Changes to a nanobody designed against a CBS domain-containing protein

The target was a CBS domain-containing protein from Chitinophagaceae.

Target sequence: MVVCIFHDHGSRYVGKIYNDQWMMERGFLDVKTFRDIVNGRANQKLVTVTPGHIVSEAVELMKKHDIEQIPVMQDNELVGSLSESGLFQKIFSNPEIKNAKVSSVIEHAYPVVDFVTPVEKIGNLINKENGAVLAKDEKGEYHIVTKYDVIQSLAK

Starting nanobody, numbered sequentially rather than by an antibody scheme: QVQLQESGGGLVMTGGSLRLSCAVSGRTFSIKFVAWFRQAPGKEREFVSGMYPKYDVSYSADSVKDRFTISRDKTKNTVYLQMNSLKPEDTAVYYCAAMEEKSPYSQLSPEAYDYWGQGTQVTVSS

All structures and outcomes described here were computed rather than measured, and real binding may differ.

1. Relative to the starting design, which served as the first reference, M99Q was predicted to disfavor complex formation. Binder Met99, in CDR3, had no stable contact with the target, and neither did the glutamine that replaced it. The contacts therefore did not explain the result, although a polar amide may have supported the loop less well than a hydrophobic methionine. The change was discarded.

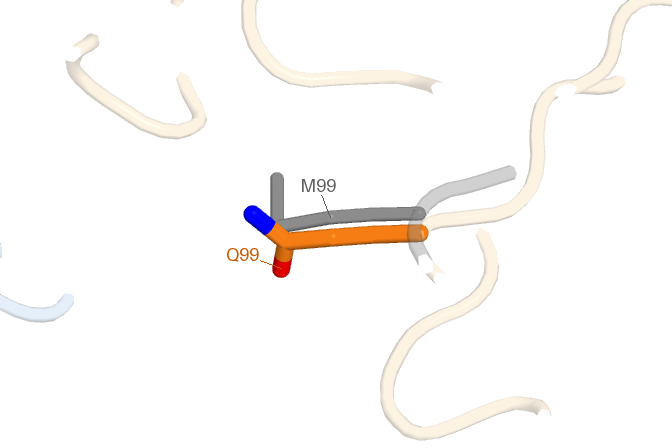
The M99Q change, with the old side chain in gray and the new one in orange; target residues, blue in close-ups, are too distant to appear here. Here and below, any dashes link polar atoms that lie close in one sampled model; the description keeps to bonds found in a majority of the models.

2. The binder was changed by K32Y/Y55H/E111L, and the predicted consequence for binding was severe impairment. In CDR1, Lys32 had formed a salt bridge with Glu77 on a target strand, whereas Tyr32 only grazed target Leu78. In CDR2, Tyr55 had lain against target Gln74, Asp75, Glu77 and Val79; the smaller His55 lost the Gln74 contact and a hydrogen bond to Glu77. Position 111, in CDR3, made no lasting target contact in either form. Elsewhere, binder Tyr52 gained a hydrogen bond to the backbone of target Val79, and binder Gln107 lost one to the backbone of target Ala109. Binder Lys102 paired with Glu77 but also approached the like charge of target Lys136. No single change could be blamed, and the reference stood.

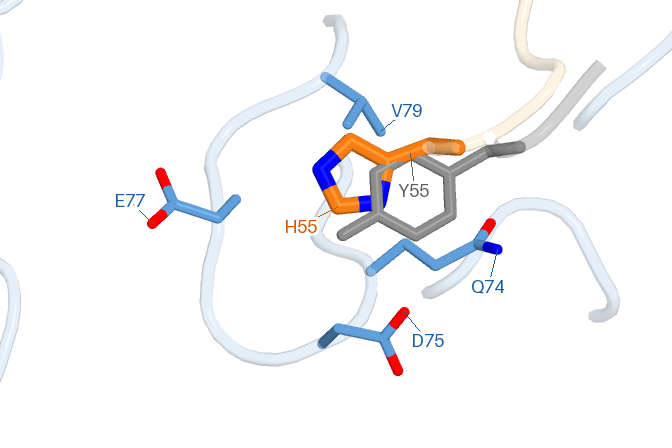
The Y55H change beside target Gln74, Asp75, Glu77 and Val79.

3. The F29L/K32Y/Y55H candidate looked, in the prediction, like a worse binder than the reference. Neither phenylalanine nor leucine at CDR1 position 29 engaged the target steadily. Binder Tyr32 again gave up the salt bridge and merely brushed target Glu77 and Leu78. His55 lost contact with target Gln74 but this time kept the hydrogen bond to Glu77. As before, binder Tyr52 gained its bond to the target backbone and Gln107 lost its own. None of the changes was kept.

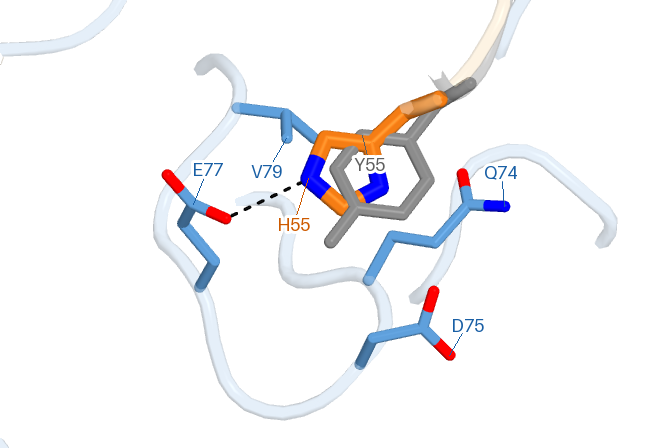
Binder position 55 with the Y55H change, among target Gln74, Asp75, Glu77 and Val79.

4. With only K32Y/Y55H applied, binding to the target was expected to be reduced. Binder His55 retained all of the tyrosine's partners and hydrogen-bonded to both target Asp75 and Glu77, and binder Tyr52 again bonded to the target backbone. Tyr32, however, offered only glancing contacts in place of the salt bridge. Removing a positive charge beside this acidic patch may have outweighed the new hydrogen bonds, but the two changes were not separated. The starting design remained the reference.

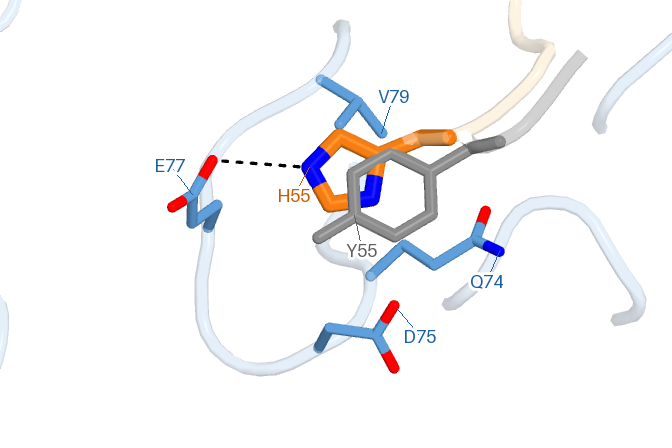
Target Gln74, Asp75, Glu77 and Val79 around the Y55H change.

5. Relative to the reference, K32Y/S58D/K102Q was predicted to favor complex formation. Here binder Tyr32 exchanged the salt bridge for a hydrogen bond to the backbone of target Leu78. That backbone had previously bonded to Lys102 of CDR3, which had also rested against target Leu78 and Val112. The neutral Gln102 kept the Val112 contact and both packed against and hydrogen-bonded to target Tyr142. In CDR2, Asp58 scarcely reached target Ile106, like the serine before it. Tyr32 and Gln102 may have complemented each other, one taking over the bond that the other released, though no change could be credited alone. This candidate became the reference.

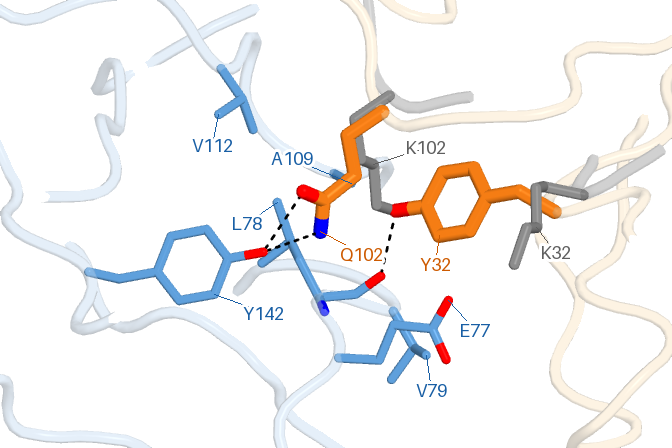
The K102Q and K32Y changes with target Glu77, Leu78, Val79, Ala109, Val112 and Tyr142.

6. The binder was changed by M99Q/Q102E/E111L, and a large impairment of predicted binding followed. The candidate could not be placed reliably on the target, so its contacts were unknown. Of the replaced binder residues, only Gln102 had engaged the target, at Val112 and Tyr142. Glutamate has a similar shape but lacks the amide's hydrogen bond donor, and its charge might have been unwelcome near target Glu77. M99Q had also been unfavorable by itself. The reference was retained.

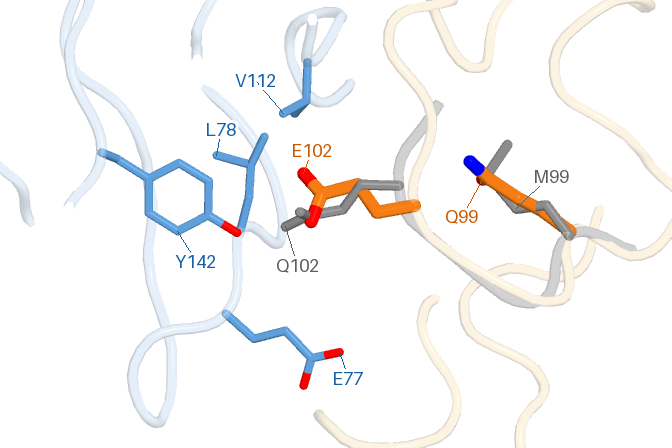
The Q102E and M99Q changes, overlaid on the reference pose, with target Glu77, Leu78, Val112 and Tyr142.

7. The Y52M/Y55S candidate was modelled as a far worse binder than the reference. Both CDR2 tyrosines had rested on target Val79, and Tyr55 had also covered target Gln74, Asp75 and Glu77, hydrogen-bonding to the last. Without them, no dependable arrangement of the complex emerged. A flexible methionine and a small serine probably could not replace the broad ring surfaces that lay against this part of the target. Both changes were dropped.

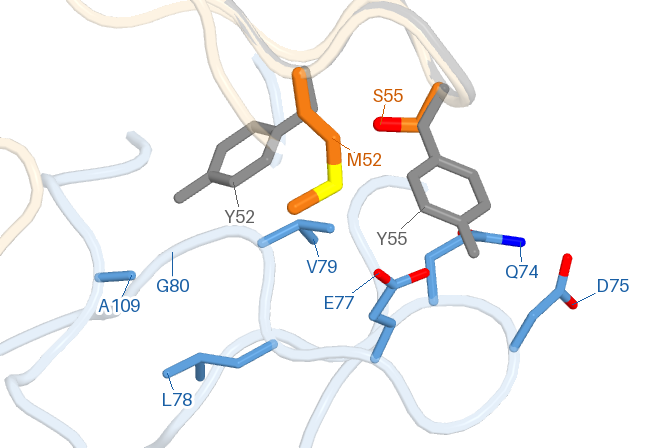
The Y55S and Y52M changes, superimposed on the reference pose, with target Gln74, Asp75, Glu77, Leu78, Val79, Gly80 and Ala109.

8. With Y59D applied, computed binding was greatly reduced. Tyr59, in CDR2, had packed against Glu107 and His108 in a target loop, whereas the candidate's position on the target was uncertain. Because this was a single change, the loss could be assigned to position 59. Aspartate removed the aromatic surface and would have put a negative charge near target Glu107, and either effect could have been responsible. Tyr59 was kept.

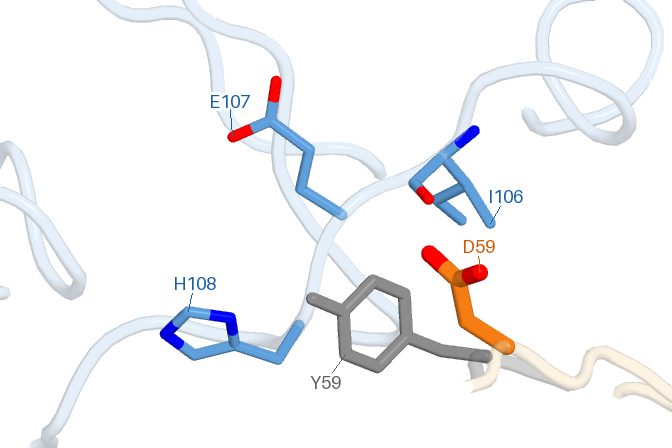
The Y59D change, laid onto the reference pose, with target Ile106, Glu107 and His108.

9. Compared with the reference, Y55K/L108H was predicted to disfavor complex formation strongly. Binder Tyr55 had covered the target patch around Glu77, and Leu108 of CDR3 had leaned on the target's His108 and Glu129. No trustworthy pose was obtained for the candidate. Lysine might seem a good match for an acidic patch, but any attraction apparently failed to offset the loss of the ring, the leucine's hydrophobic packing, or both. The reference was unchanged.

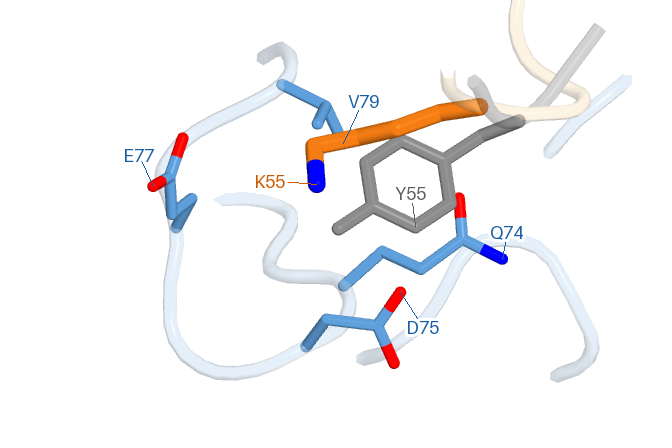
The Y55K change with target Gln74, Asp75, Glu77 and Val79.

10. The binder was changed by Y55H/D58T, and the expected effect on binding was enhancement. His55 preserved a flat ring against target Gln74, Asp75 and Val79, along with the hydrogen bond to Glu77. Thr58, like aspartate, only skimmed target Ile106, but it removed a negative charge from a loop facing a partly acidic surface. Binder Val57 gained contact with target Val79, while binder Gln107 ceased to pack against target Ala109. The credit could not be divided, but histidine, previously seen only in unfavorable combinations, was evidently acceptable in this one. Both changes entered the reference.

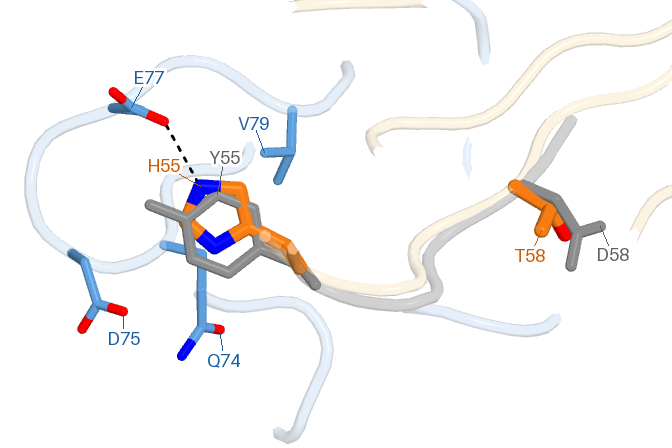
The Y55H and D58T changes with target Gln74, Asp75, Glu77 and Val79.

11. The Y32V candidate looked like neither a better nor a worse binder than the reference in the prediction. The short Val32 lost the hydrogen bond to the backbone of target Leu78 and had no persistent target contact. Binder Val57 gained packing against target Ile106, and binder Gln102 lost packing against target Tyr142. The Tyr32 bond thus appeared dispensable in this background. The change was not adopted.

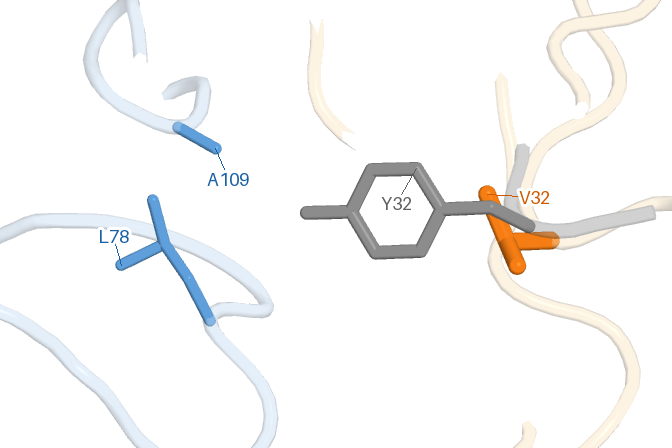
The Y32V change with target Leu78 and Ala109.

12. With E111L applied, binding was predicted to be enhanced. Neither residue at this CDR3 position held a steady contact with the target, so the effect was presumably indirect. Binder Tyr32 now packed against target Glu77 and binder Val57 against target Ile106, although a salt bridge between binder Lys54 and Glu77 disappeared. Reduced negative charge or a shift in the loop may have helped. Any benefit seemed to depend on context, since candidate 2 had fared worse than candidate 4 and differed from it only by E111L. This candidate became the reference.

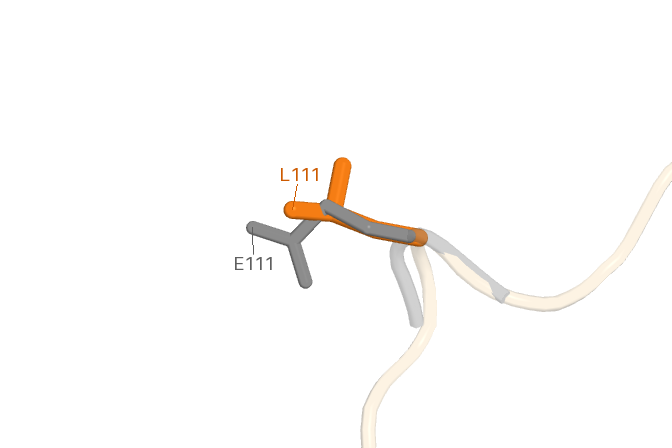
The E111L change, with no target residue near enough to be drawn.

13. Relative to the reference, S103A was predicted to leave complex formation essentially unaffected. Binder Ser103, in CDR3, had formed a backbone-to-backbone hydrogen bond with target Val112, and alanine preserved it, as such a bond requires no side-chain hydroxyl. Binder Gln102 moved from target Tyr142 to target Tyr110, and binder Tyr32 gained packing against target Leu78. Serine was retained.

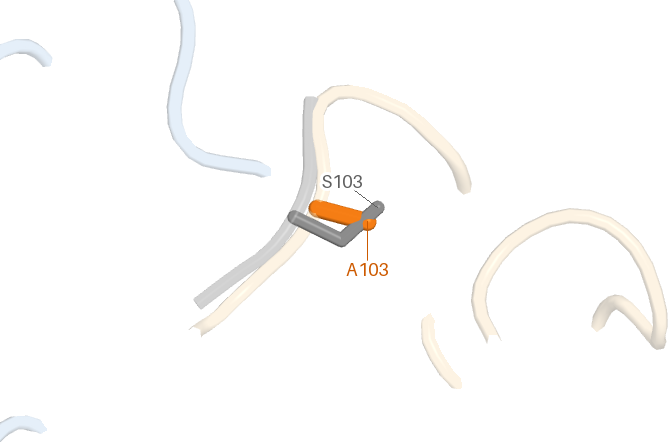
The S103A change, with no target residue within drawing range.

14. The binder was changed by S103G, with little or no net effect on modelled binding. Even without a side chain, Gly103 maintained the backbone bond to target Val112, again suggesting that the main chain did the work here. Binder Gln102 exchanged its contacts with target Tyr142 for packing against target Tyr110, Tyr32 settled against target Leu78, and binder Ser106 lost a hydrogen bond to target Glu129. The reference stood.

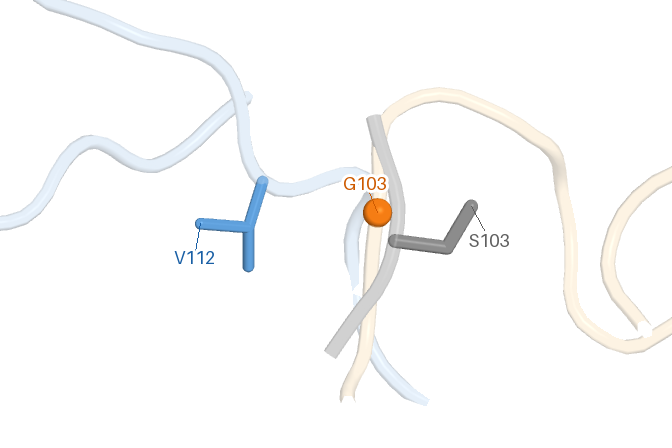
The S103G change beside target Val112.

15. The V57M/L108K candidate was predicted to be a far worse binder than the reference. In CDR2, Val57 had fitted against target Pro51, Val79 and Ile106; the longer methionine kept Pro51 and Ile106, lost Val79 and reached the target's Ser103. Binder Lys108 retained the leucine's contacts with target His108 and Glu129 and added a salt bridge to the latter. These contacts did not readily explain so large a decline. Methionine may have fitted the hydrophobic patch poorly, or stripping water from lysine may have cost more than the salt bridge returned. Neither change was kept.

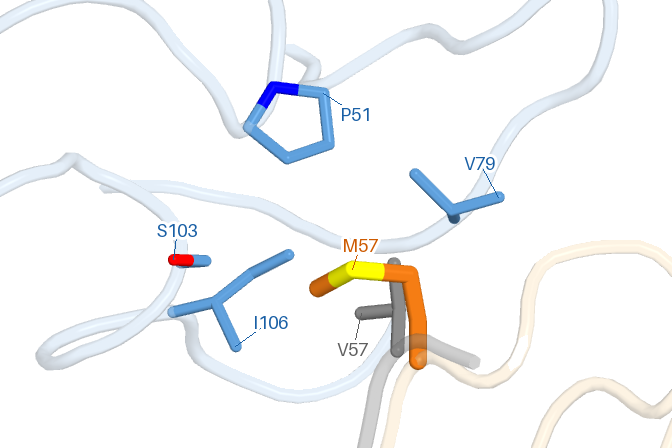
The V57M change with target Pro51, Val79, Ser103 and Ile106.

The best design overall was candidate 12, which carried K32Y/Y55H/S58T/K102Q/E111L. It was predicted to bind far better than the starting design, and its interface was modelled with confidence.

Final sequence: QVQLQESGGGLVMTGGSLRLSCAVSGRTFSIYFVAWFRQAPGKEREFVSGMYPKHDVTYSADSVKDRFTISRDKTKNTVYLQMNSLKPEDTAVYYCAAMEEQSPYSQLSPLAYDYWGQGTQVTVSS

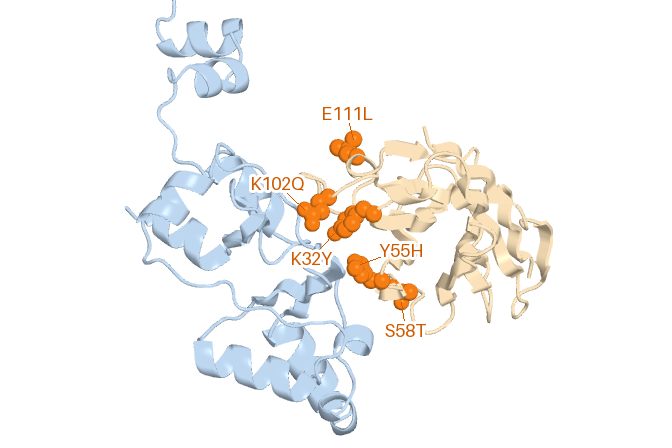
The whole final complex, with the target in pale blue, the binder in pale orange and the side chains that differ from the start as orange spheres.

The predictions favored a CDR2 that presented rings and compact hydrophobic surface: Tyr52 against target Val79, histidine or tyrosine at 55 hydrogen-bonding to target Glu77, Val57 among target Pro51, Val79 and Ile106, and Tyr59 against target Glu107 and His108. In CDR3, the favored design had a neutral Gln102 against target Val112 and Tyr142 and a hydrophobic Leu108 against target His108 and Glu129. Between them, Pro104 lay on target Val113, while Ser106 and Gln107 hydrogen-bonded to target Glu129 and the Ala109 backbone, respectively. Binder position 103 contributed through its main chain and accepted each small residue tried, and position 32 accepted tyrosine or valine once Gln102 was present. Away from direct contact, methionine was preferred to glutamine at 99, and leucine to glutamate at 111 in the final background.

The predictions argued most directly against aspartate at binder position 59. They also disfavored combinations that removed the rings at 52 or 55, paired Tyr32 and His55 while Lys102 remained, placed an acid at 102, lengthened residue 57 or made residue 108 polar, even when a new salt bridge resulted.